A binder for this site has to handle mixed chemistry: a tyrosine and several aliphatic side chains lie on β-strands, bordered by aspartate-rich loops and polar helical residues. It must cover the nonpolar surface without leaving charges or hydrogen-bonding groups buried and unpaired. The target is a haemolysin-type calcium binding-related domain-containing protein from Pseudomonas, and the binder is a nanobody. All structures and outcomes here are computed, not measured.

Target sequence: MTARASTAGNDTLTGSSTNDRLQGGKGNDLLQGGDGADIYVFAAGDGQDTINNFSATPDDTDVLSIEGISATNLWLSRDGNNLVIDVTGSDDRVTVKDWYLGSAQKIDVIQAGGASLYANAVDNLVNAMATFGAPAGGEINLTQSQREQLNTVIAANWH

Starting nanobody: QVQLVESGGGLVQPGGSLRLSCAASGFTFRDYVMTWVRQAPGKGPEWIADILGSRPLPRDDSTKGRFTISRDNAKNTLYLQMTSLKPEDTALYYCTALDVSDKDASDSPEYRGPGTQVTVSS

This is the structural model for those sequences.
């Protein structure tokens, strides 16, 4: 696994055809893993990053690792062809470009808080969260009943 | 038909080691995420580890690096290597299988084996 990291600024990190670990750090970064089994790392304070995860090798496992953030603090939505993951209570966001154009663009698993969300379950969360409307400015104001309903869907889909 | 059959459990002393096996048939083994789950009496299930393809997906659980998941796709077998066993590891250990090869198939069934008992006691 080849590690690639940046600390500040708006960067473009491009992986190789080998297995790469890409961490953009602070700033609004573009992460492109290429072929191979890649790990994209996103953490609190990283800003608004975009992942372009096209892979021609379907046997490889690509991972989005969301560090230091619980699955209950993630808001998943669809924006055009993209999957958007907002961190509630902040402006932090990770966008997976062209997720909805086909399987080659999809990340195989998203990890947060020690739990795993597989690609085939992502739309269960996107659809459930859409019933509550889009969060304003990265903040979500849910009633206790709405939070309990959402937490049930989260628990059913995160392993 | 789909079958998952666990083996390798038994009685072991604290500090000991065991290797559990889960033999799979009836599906394309390499296309499934495989998981080890344990359930102690009177407690809910605890997901120990997942493996997708050749990549183990670690969990933040009470085993804290004492247990290692692996698979042999040629033998259709999933393994759990357990070390430094403690009495609180006493549980029924079972494997599960979920087809994640079709990233658009949100209703894929999850299969579960009957489990193998691990008892850690002096």
């Amino acid at each position: 696994m080849t590690a690639r990291a940046s600390t500040a600024g708006n960067d473009t990190l491009t992986g190789s055809s080998t297995n790469d670990r890409l961490q953009g750090g602070k700033g609004n970064d573009l992460l492109q893993g290429g072929d191979g089994a890649d790990i994209y790392v996103f953490a609190a304070g990283d800003g608004q990053d975009t992942i372009n995860n096209f892979s021609a090798t379907p046997d490889d496992t690509d991972v989005l690792s969301i560090e230091g953030i619980s699955a209950t603090n993630l808001w998943l939505s669809r924006d055009g062809n993209n999957l958007v993951i907002d961190v509630t209570g902040s402006d932090d966001r990770v966008t997976v470009k062209d997720w909805y154009l086909g399987s080659a663009q999809k990340i195989d698993v998203i990890q947060a808080g020690g739990a795993s969300l597989y690609a085939n379950a992502v739309d269960n969360l996107v659809n459930a969260m859409a019933t509550f409307g889009a969060p304003a400015g990265g903040e979500i104001n849910l009633t206790q009943s709405q939070r309990e309903q959402l937490n049930t869907v989260i628990a059913a889909n995160w392993h | 038909q789909v079958q998952l059959v666990e083996s390798g459990g038994g009685l072991v002393q604290p500090g000991g080691s065991l290797r559990l096996s889960c033999a799979a048939s009836g599906f394309t083994f390499r296309d499934y995420v495989m998981t080890w789950v344990r359930q102690a009496p009177g407690k809910g299930p605890e997901w120990i580890a997942d493996i997708l393809g050749s990549r183990p997906l670690p969990r933040d659980d009470s085993t804290k690096g004492r247990f290692t998941i692996s698979r042999d796709n040629a033998k259709n077998t999933l393994y759990l290597q357990m070390t430094s066993l403690k009495p609180e590891d006493t549980a029924l250990y079972y494997c599960t299988a979920l087809d994640v090869s079709d990233k658009d198939a949100s209703d894929s069934p999850e299969y579960r084996g009957p489990g193998t008992q691990v008892t850690v006691s002096s």

Numbering runs sequentially along each chain, not by an antibody scheme. Initially, binder V33, L52, L57 and V100 surround target Y118, to which binder D50 hydrogen-bonds. In CDR3, K103 and D104 form salt bridges with target D108 and K106, respectively. Each step is judged against the baseline, the best design so far.

We begin with L52->N + R59->L + D104->S, which ranks far lower than the start. Originally, L52 touches target T61 and Y118, binder R59 hydrogen-bonds to the backbone of target H159, and D104 supplies its salt bridge. The variant cannot be placed reliably, so the loss cannot be traced to any one contact.

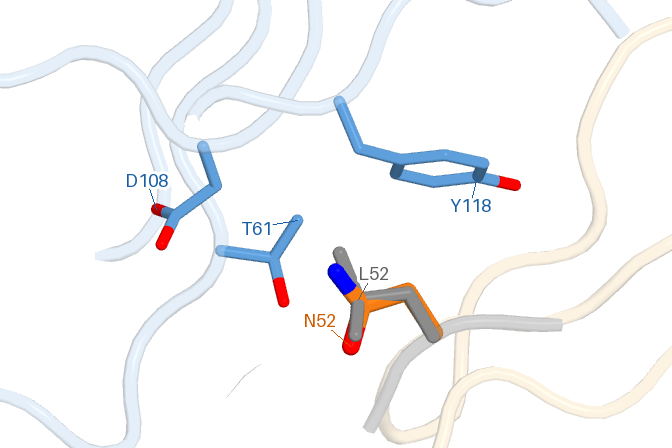
L52->N, overlaid on the earlier pose, near target T61, D108 and Y118, with the old side chain gray, the new one orange and target residues blue. Each close-up shows one of several predicted models, with close polar atoms joined by dashes; the text counts only contacts that most of the models share.

L57->V scores level with the baseline and is not kept. The shorter CDR2 side chain still meets target V109 but trades Y118 for Q111, while binder R55 loses its bond to the backbone of target A37. The position seems to allow some latitude.

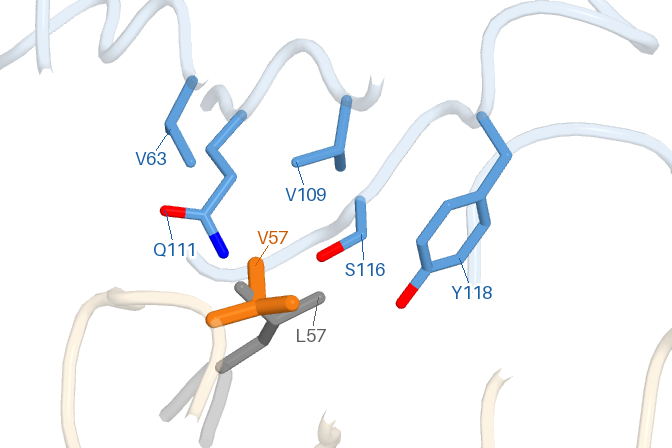
L57->V among target V63, V109, Q111, S116 and Y118.

G53->R + V100->Y + D102->N outperforms the start in silico and becomes the baseline. Where glycine offered almost nothing, R53 in CDR2 forms a salt bridge with target D108 and hydrogen-bonds to T61 and the D59 backbone. Y100 in CDR3 keeps the contact with target Y118, extends over A119 and N120, and hydrogen-bonds to both the side chain and backbone of D108. Binder residue 102 only grazes target N120 either way. A cation and a hydroxyl-bearing ring plausibly suit this acidic edge, though neither swap is isolated.

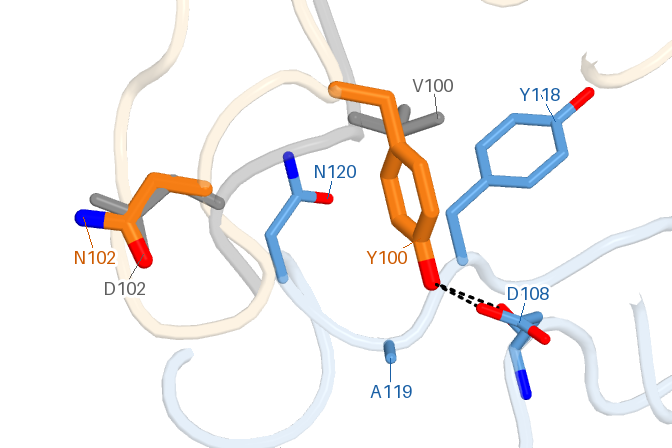
V100->Y + D102->N beside target D108, Y118, A119 and N120.

A105->M is predicted to be tolerated, with no gain, so the baseline stands. Alanine and methionine alike scarcely reach target N120 from this CDR3 position.

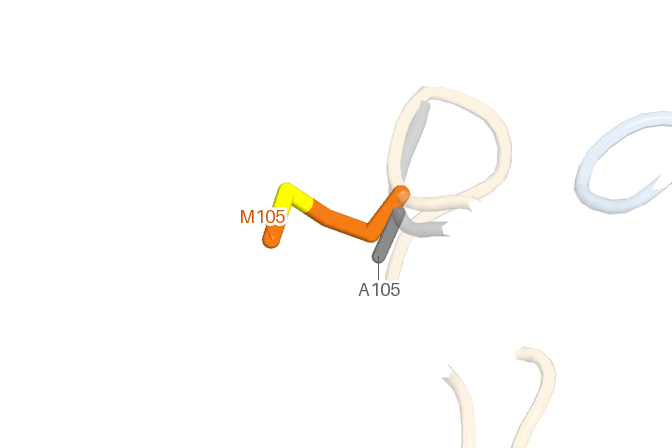
A105->M, with no target residue near enough to draw.

With T35->Q + L52->N, the design scores far below the baseline and has no dependable pose. T35 in CDR1 only brushes target Y118, whereas binder L52 rests against target T61 and D108. Asparagine at 52 has now appeared in both large losses, which makes it suspect, but the bulkier glutamine could also contribute.

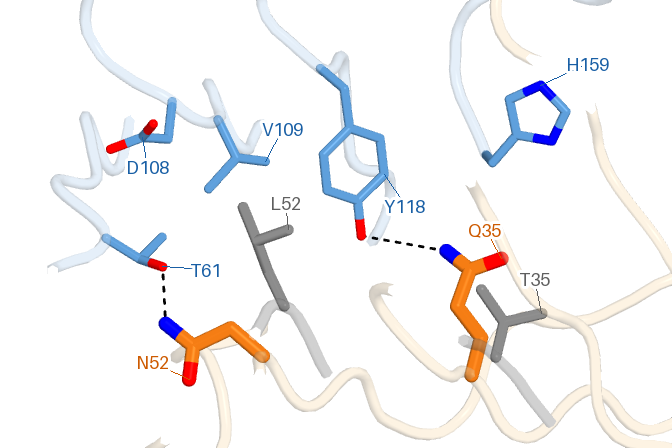
T35->Q + L52->N with target T61, D108, V109, Y118 and H159.

Y100->R + A105->N ranks lower. Arginine might seem a natural partner for target D108, yet it hardly touches it, and the tyrosine's packing and hydrogen bonds disappear. Binder R53 also loses its bonds to target T61 and D108. A new backbone bond from N105 to target N120 apparently does not compensate.

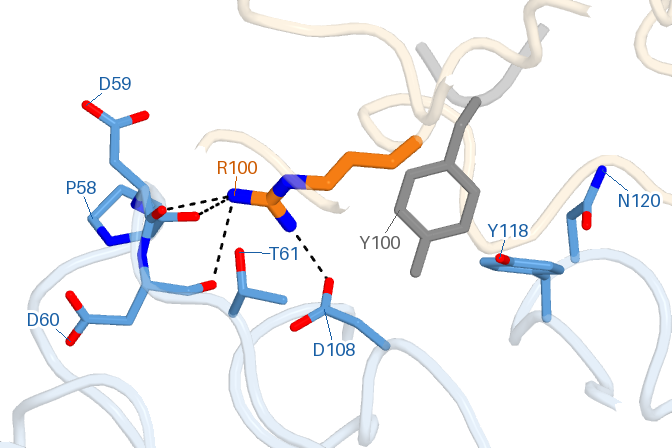
Y100->R near target D59, T61, D108, Y118 and N120.

E110->H leaves the ranking essentially unchanged and is not carried forward. This CDR3 glutamate only skims target H159 in the baseline, and histidine finds no lasting contact, so little is exchanged.

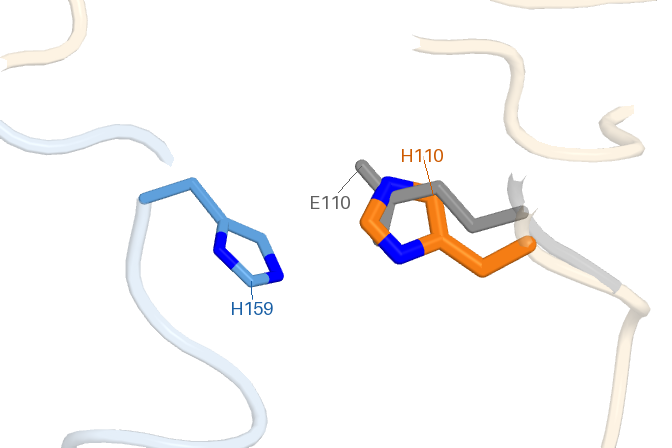
E110->H next to target H159.

R59->K + D99->Y underperforms in silico. In the baseline, R59 in CDR2 hydrogen-bonds to target S116 and the backbones of G114 and H159; lysine keeps only the H159 bond. Binder residue 99 meets target N120 through its backbone with either side chain. Since lysine preserves the charge, the likely deficit is arginine's broad array of donors, though the tyrosine may share the blame.

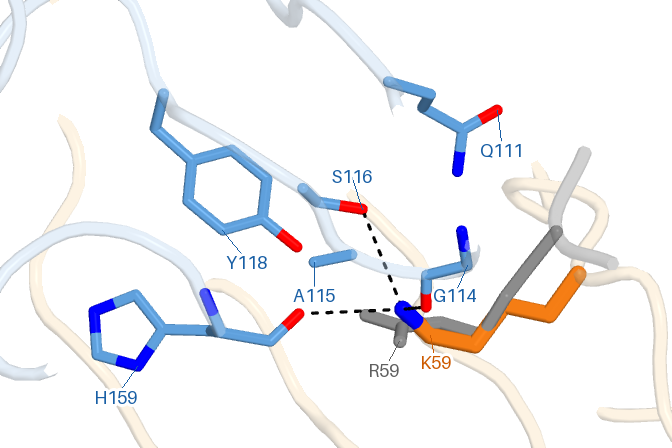
R59->K facing target G114, S116 and H159.

The combination R53->S + Y100->N + K103->I is predicted to be severely damaging, and no reliable complex emerges. All three original side chains engage target D108, the two cations through salt bridges and the tyrosine through hydrogen bonds. Stripping that aspartate of its partners is a reasonable explanation, although their shares cannot be separated.

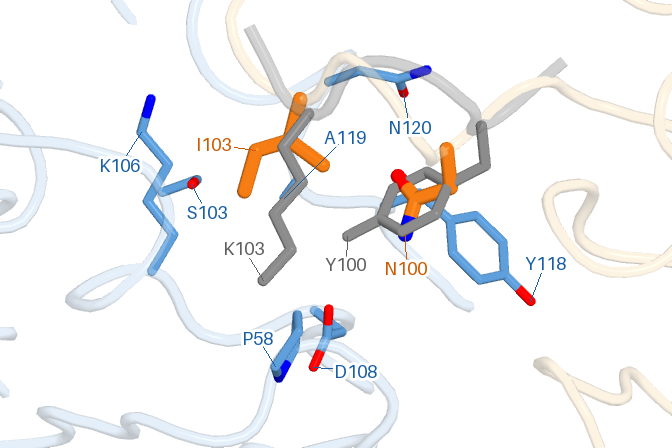
Y100->N + K103->I near target S103, K106, D108, Y118 and N120.

R55->M + A105->M scores above the baseline, and both swaps are kept. M55 in CDR2 retains packing against target I39 and T61 but gives up arginine's backbone bonds to A37 and T61. Binder M105 remains peripheral and was neutral alone, which points to position 55. Lost bonds do not explain a gain; perhaps methionine covers this partly nonpolar patch without the cost of desolvating a charge.

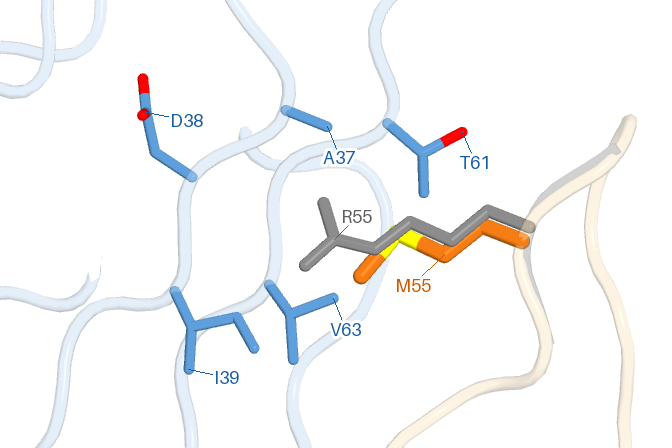
R55->M against target A37, D38, I39, T61 and V63.

Next, R30->H + Y100->N ranks lower than the new baseline. Histidine in CDR1 forfeits a salt bridge to target D59. Asparagine makes only glancing contact with target D108, where tyrosine also spanned Y118, A119 and N120. Either loss could matter, but a small polar group does not reproduce the ring's coverage.

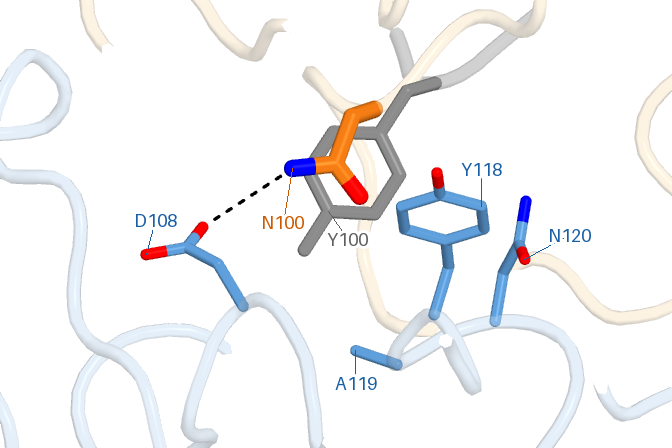
Y100->N with target D108, Y118, A119 and N120.

L98->I is predicted to be advantageous and joins the baseline. Leucine at this CDR3 position leans on target Y118, while isoleucine reaches both Y118 and H159. Moving the branch point appears to improve the fit enough to outweigh the loss of backbone bonds elsewhere, between binder Y100 and target D108 and between binder K103 and target N120.

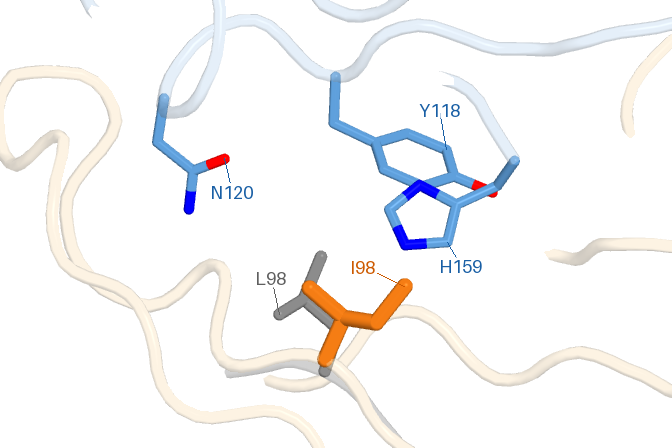
L98->I beside target Y118, N120 and H159.

M55->K + P58->N + K103->Q underperforms by a wide margin in silico. K55 still lies against target I39 and T61 and adds V63, but returns a charge to that patch. Replacing binder P58 removes packing on target I39 and V63 and a backbone bond to Q111. Binder Q103 loses the salt bridge to target D108 and the backbone bond to S103. Both CDR2 and CDR3 suffer, so no single cause stands out.

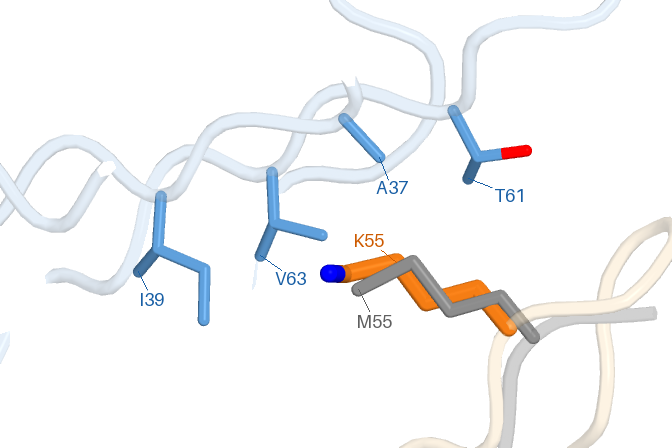
M55->K near target A37, I39, T61 and V63.

On its own, L52->R scores below the baseline. The new arginine looks well supplied, with a salt bridge to target D108 and hydrogen bonds to target T61 and the backbone of target P58. However, its neighbour R53 loses its own bonds to T61 and D108 and pairs with target D59 instead. The arginines seem to compete for partners, whereas leucine packs alongside R53 without displacing it.

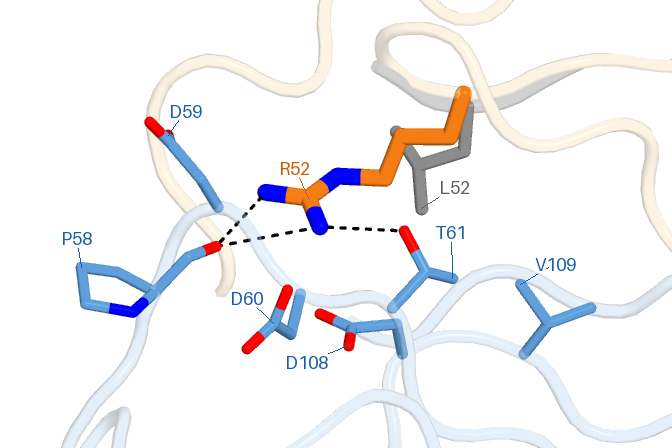
L52->R among target P58, D59, T61 and D108.

For L52->Q + R59->Q, the prediction is heavy damage, with no trustworthy pose. These swaps replace the leucine against target T61 and D108 and the arginine bridging target G114, S116 and H159. Glutamine is probably too polar for the first job and too short for the second.

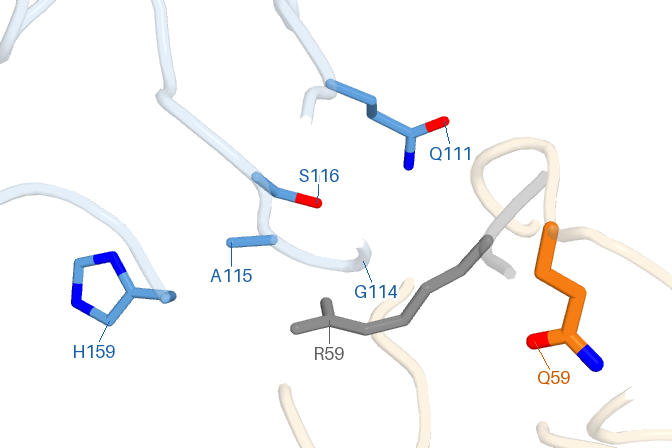
R59->Q, overlaid on the earlier pose, near target G114, S116 and H159.

D50->N + S108->N ranks lower. N50 in CDR2 keeps the hydrogen bonds to target S116 and Y118, and binder N108 adds packing and a backbone bond to serine's existing link with target N120. The contacts do not account for this result.

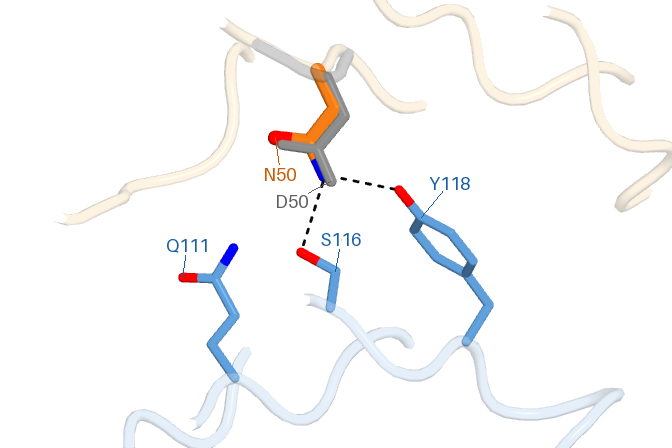
D50->N facing target Q111, S116 and Y118.

V33->G + R59->Y scores far below the baseline, and its placement is uncertain. Glycine removes the CDR1 side chain that rests on target Y118, and tyrosine is unlikely to reproduce arginine's bonds to target G114, S116 and H159. Either change could undermine the interface.

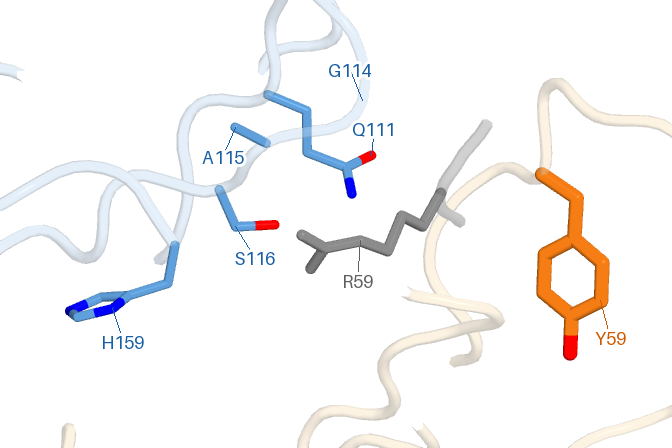
R59->Y with target Q111, G114, S116 and H159.

The best design carries G53->R + R55->M + L98->I + V100->Y + D102->N + A105->M. It ranks far higher than the start, and its interface is predicted with confidence.

Final nanobody: QVQLVESGGGLVQPGGSLRLSCAASGFTFRDYVMTWVRQAPGKGPEWIADILRSMPLPRDDSTKGRFTISRDNAKNTLYLQMTSLKPEDTALYYCTAIDYSNKDMSDSPEYRGPGTQVTVSS

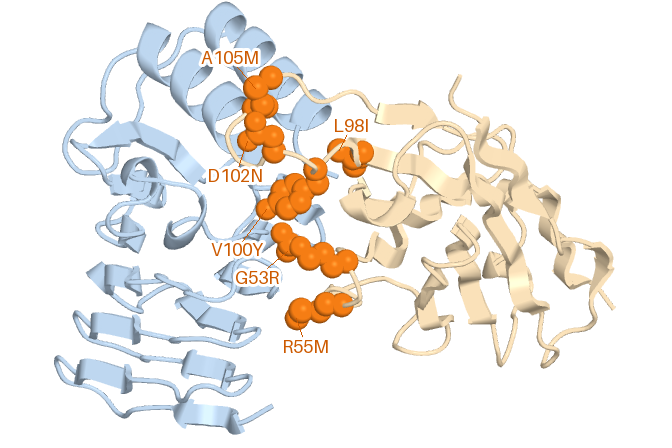
The whole final complex, with the target pale blue, the binder pale orange and side chains that differ from the start as orange spheres.

The predictions favor a binder that encloses target Y118 and supplies partners for target D108. Around Y118, that means aliphatic side chains at binder 33 and 98, with isoleucine preferred to leucine at 98, and aspartate at 50 as a hydrogen-bond acceptor. Tyrosine at binder 100 links the two target residues, while binder R53 and K103 pair with D108. In CDR2, the favored arrangement has leucine at 52, methionine at 55 and proline at 58 over the target's I39, T61 and V63, with arginine at binder 59 bonding to target G114, S116 and H159. The evidence is most direct for binder 52, 55 and 98; the other preferences rest on combined swaps.

The predictions argue against polar or charged replacements for binder L52, a cation at 55, and giving up R59, Y100 or K103. Binder 57, 105 and 110 tolerate the single swaps tried there. Extra hydrogen bonds alone are a poor guide on this surface, especially when a new side chain takes its partners from a neighbour.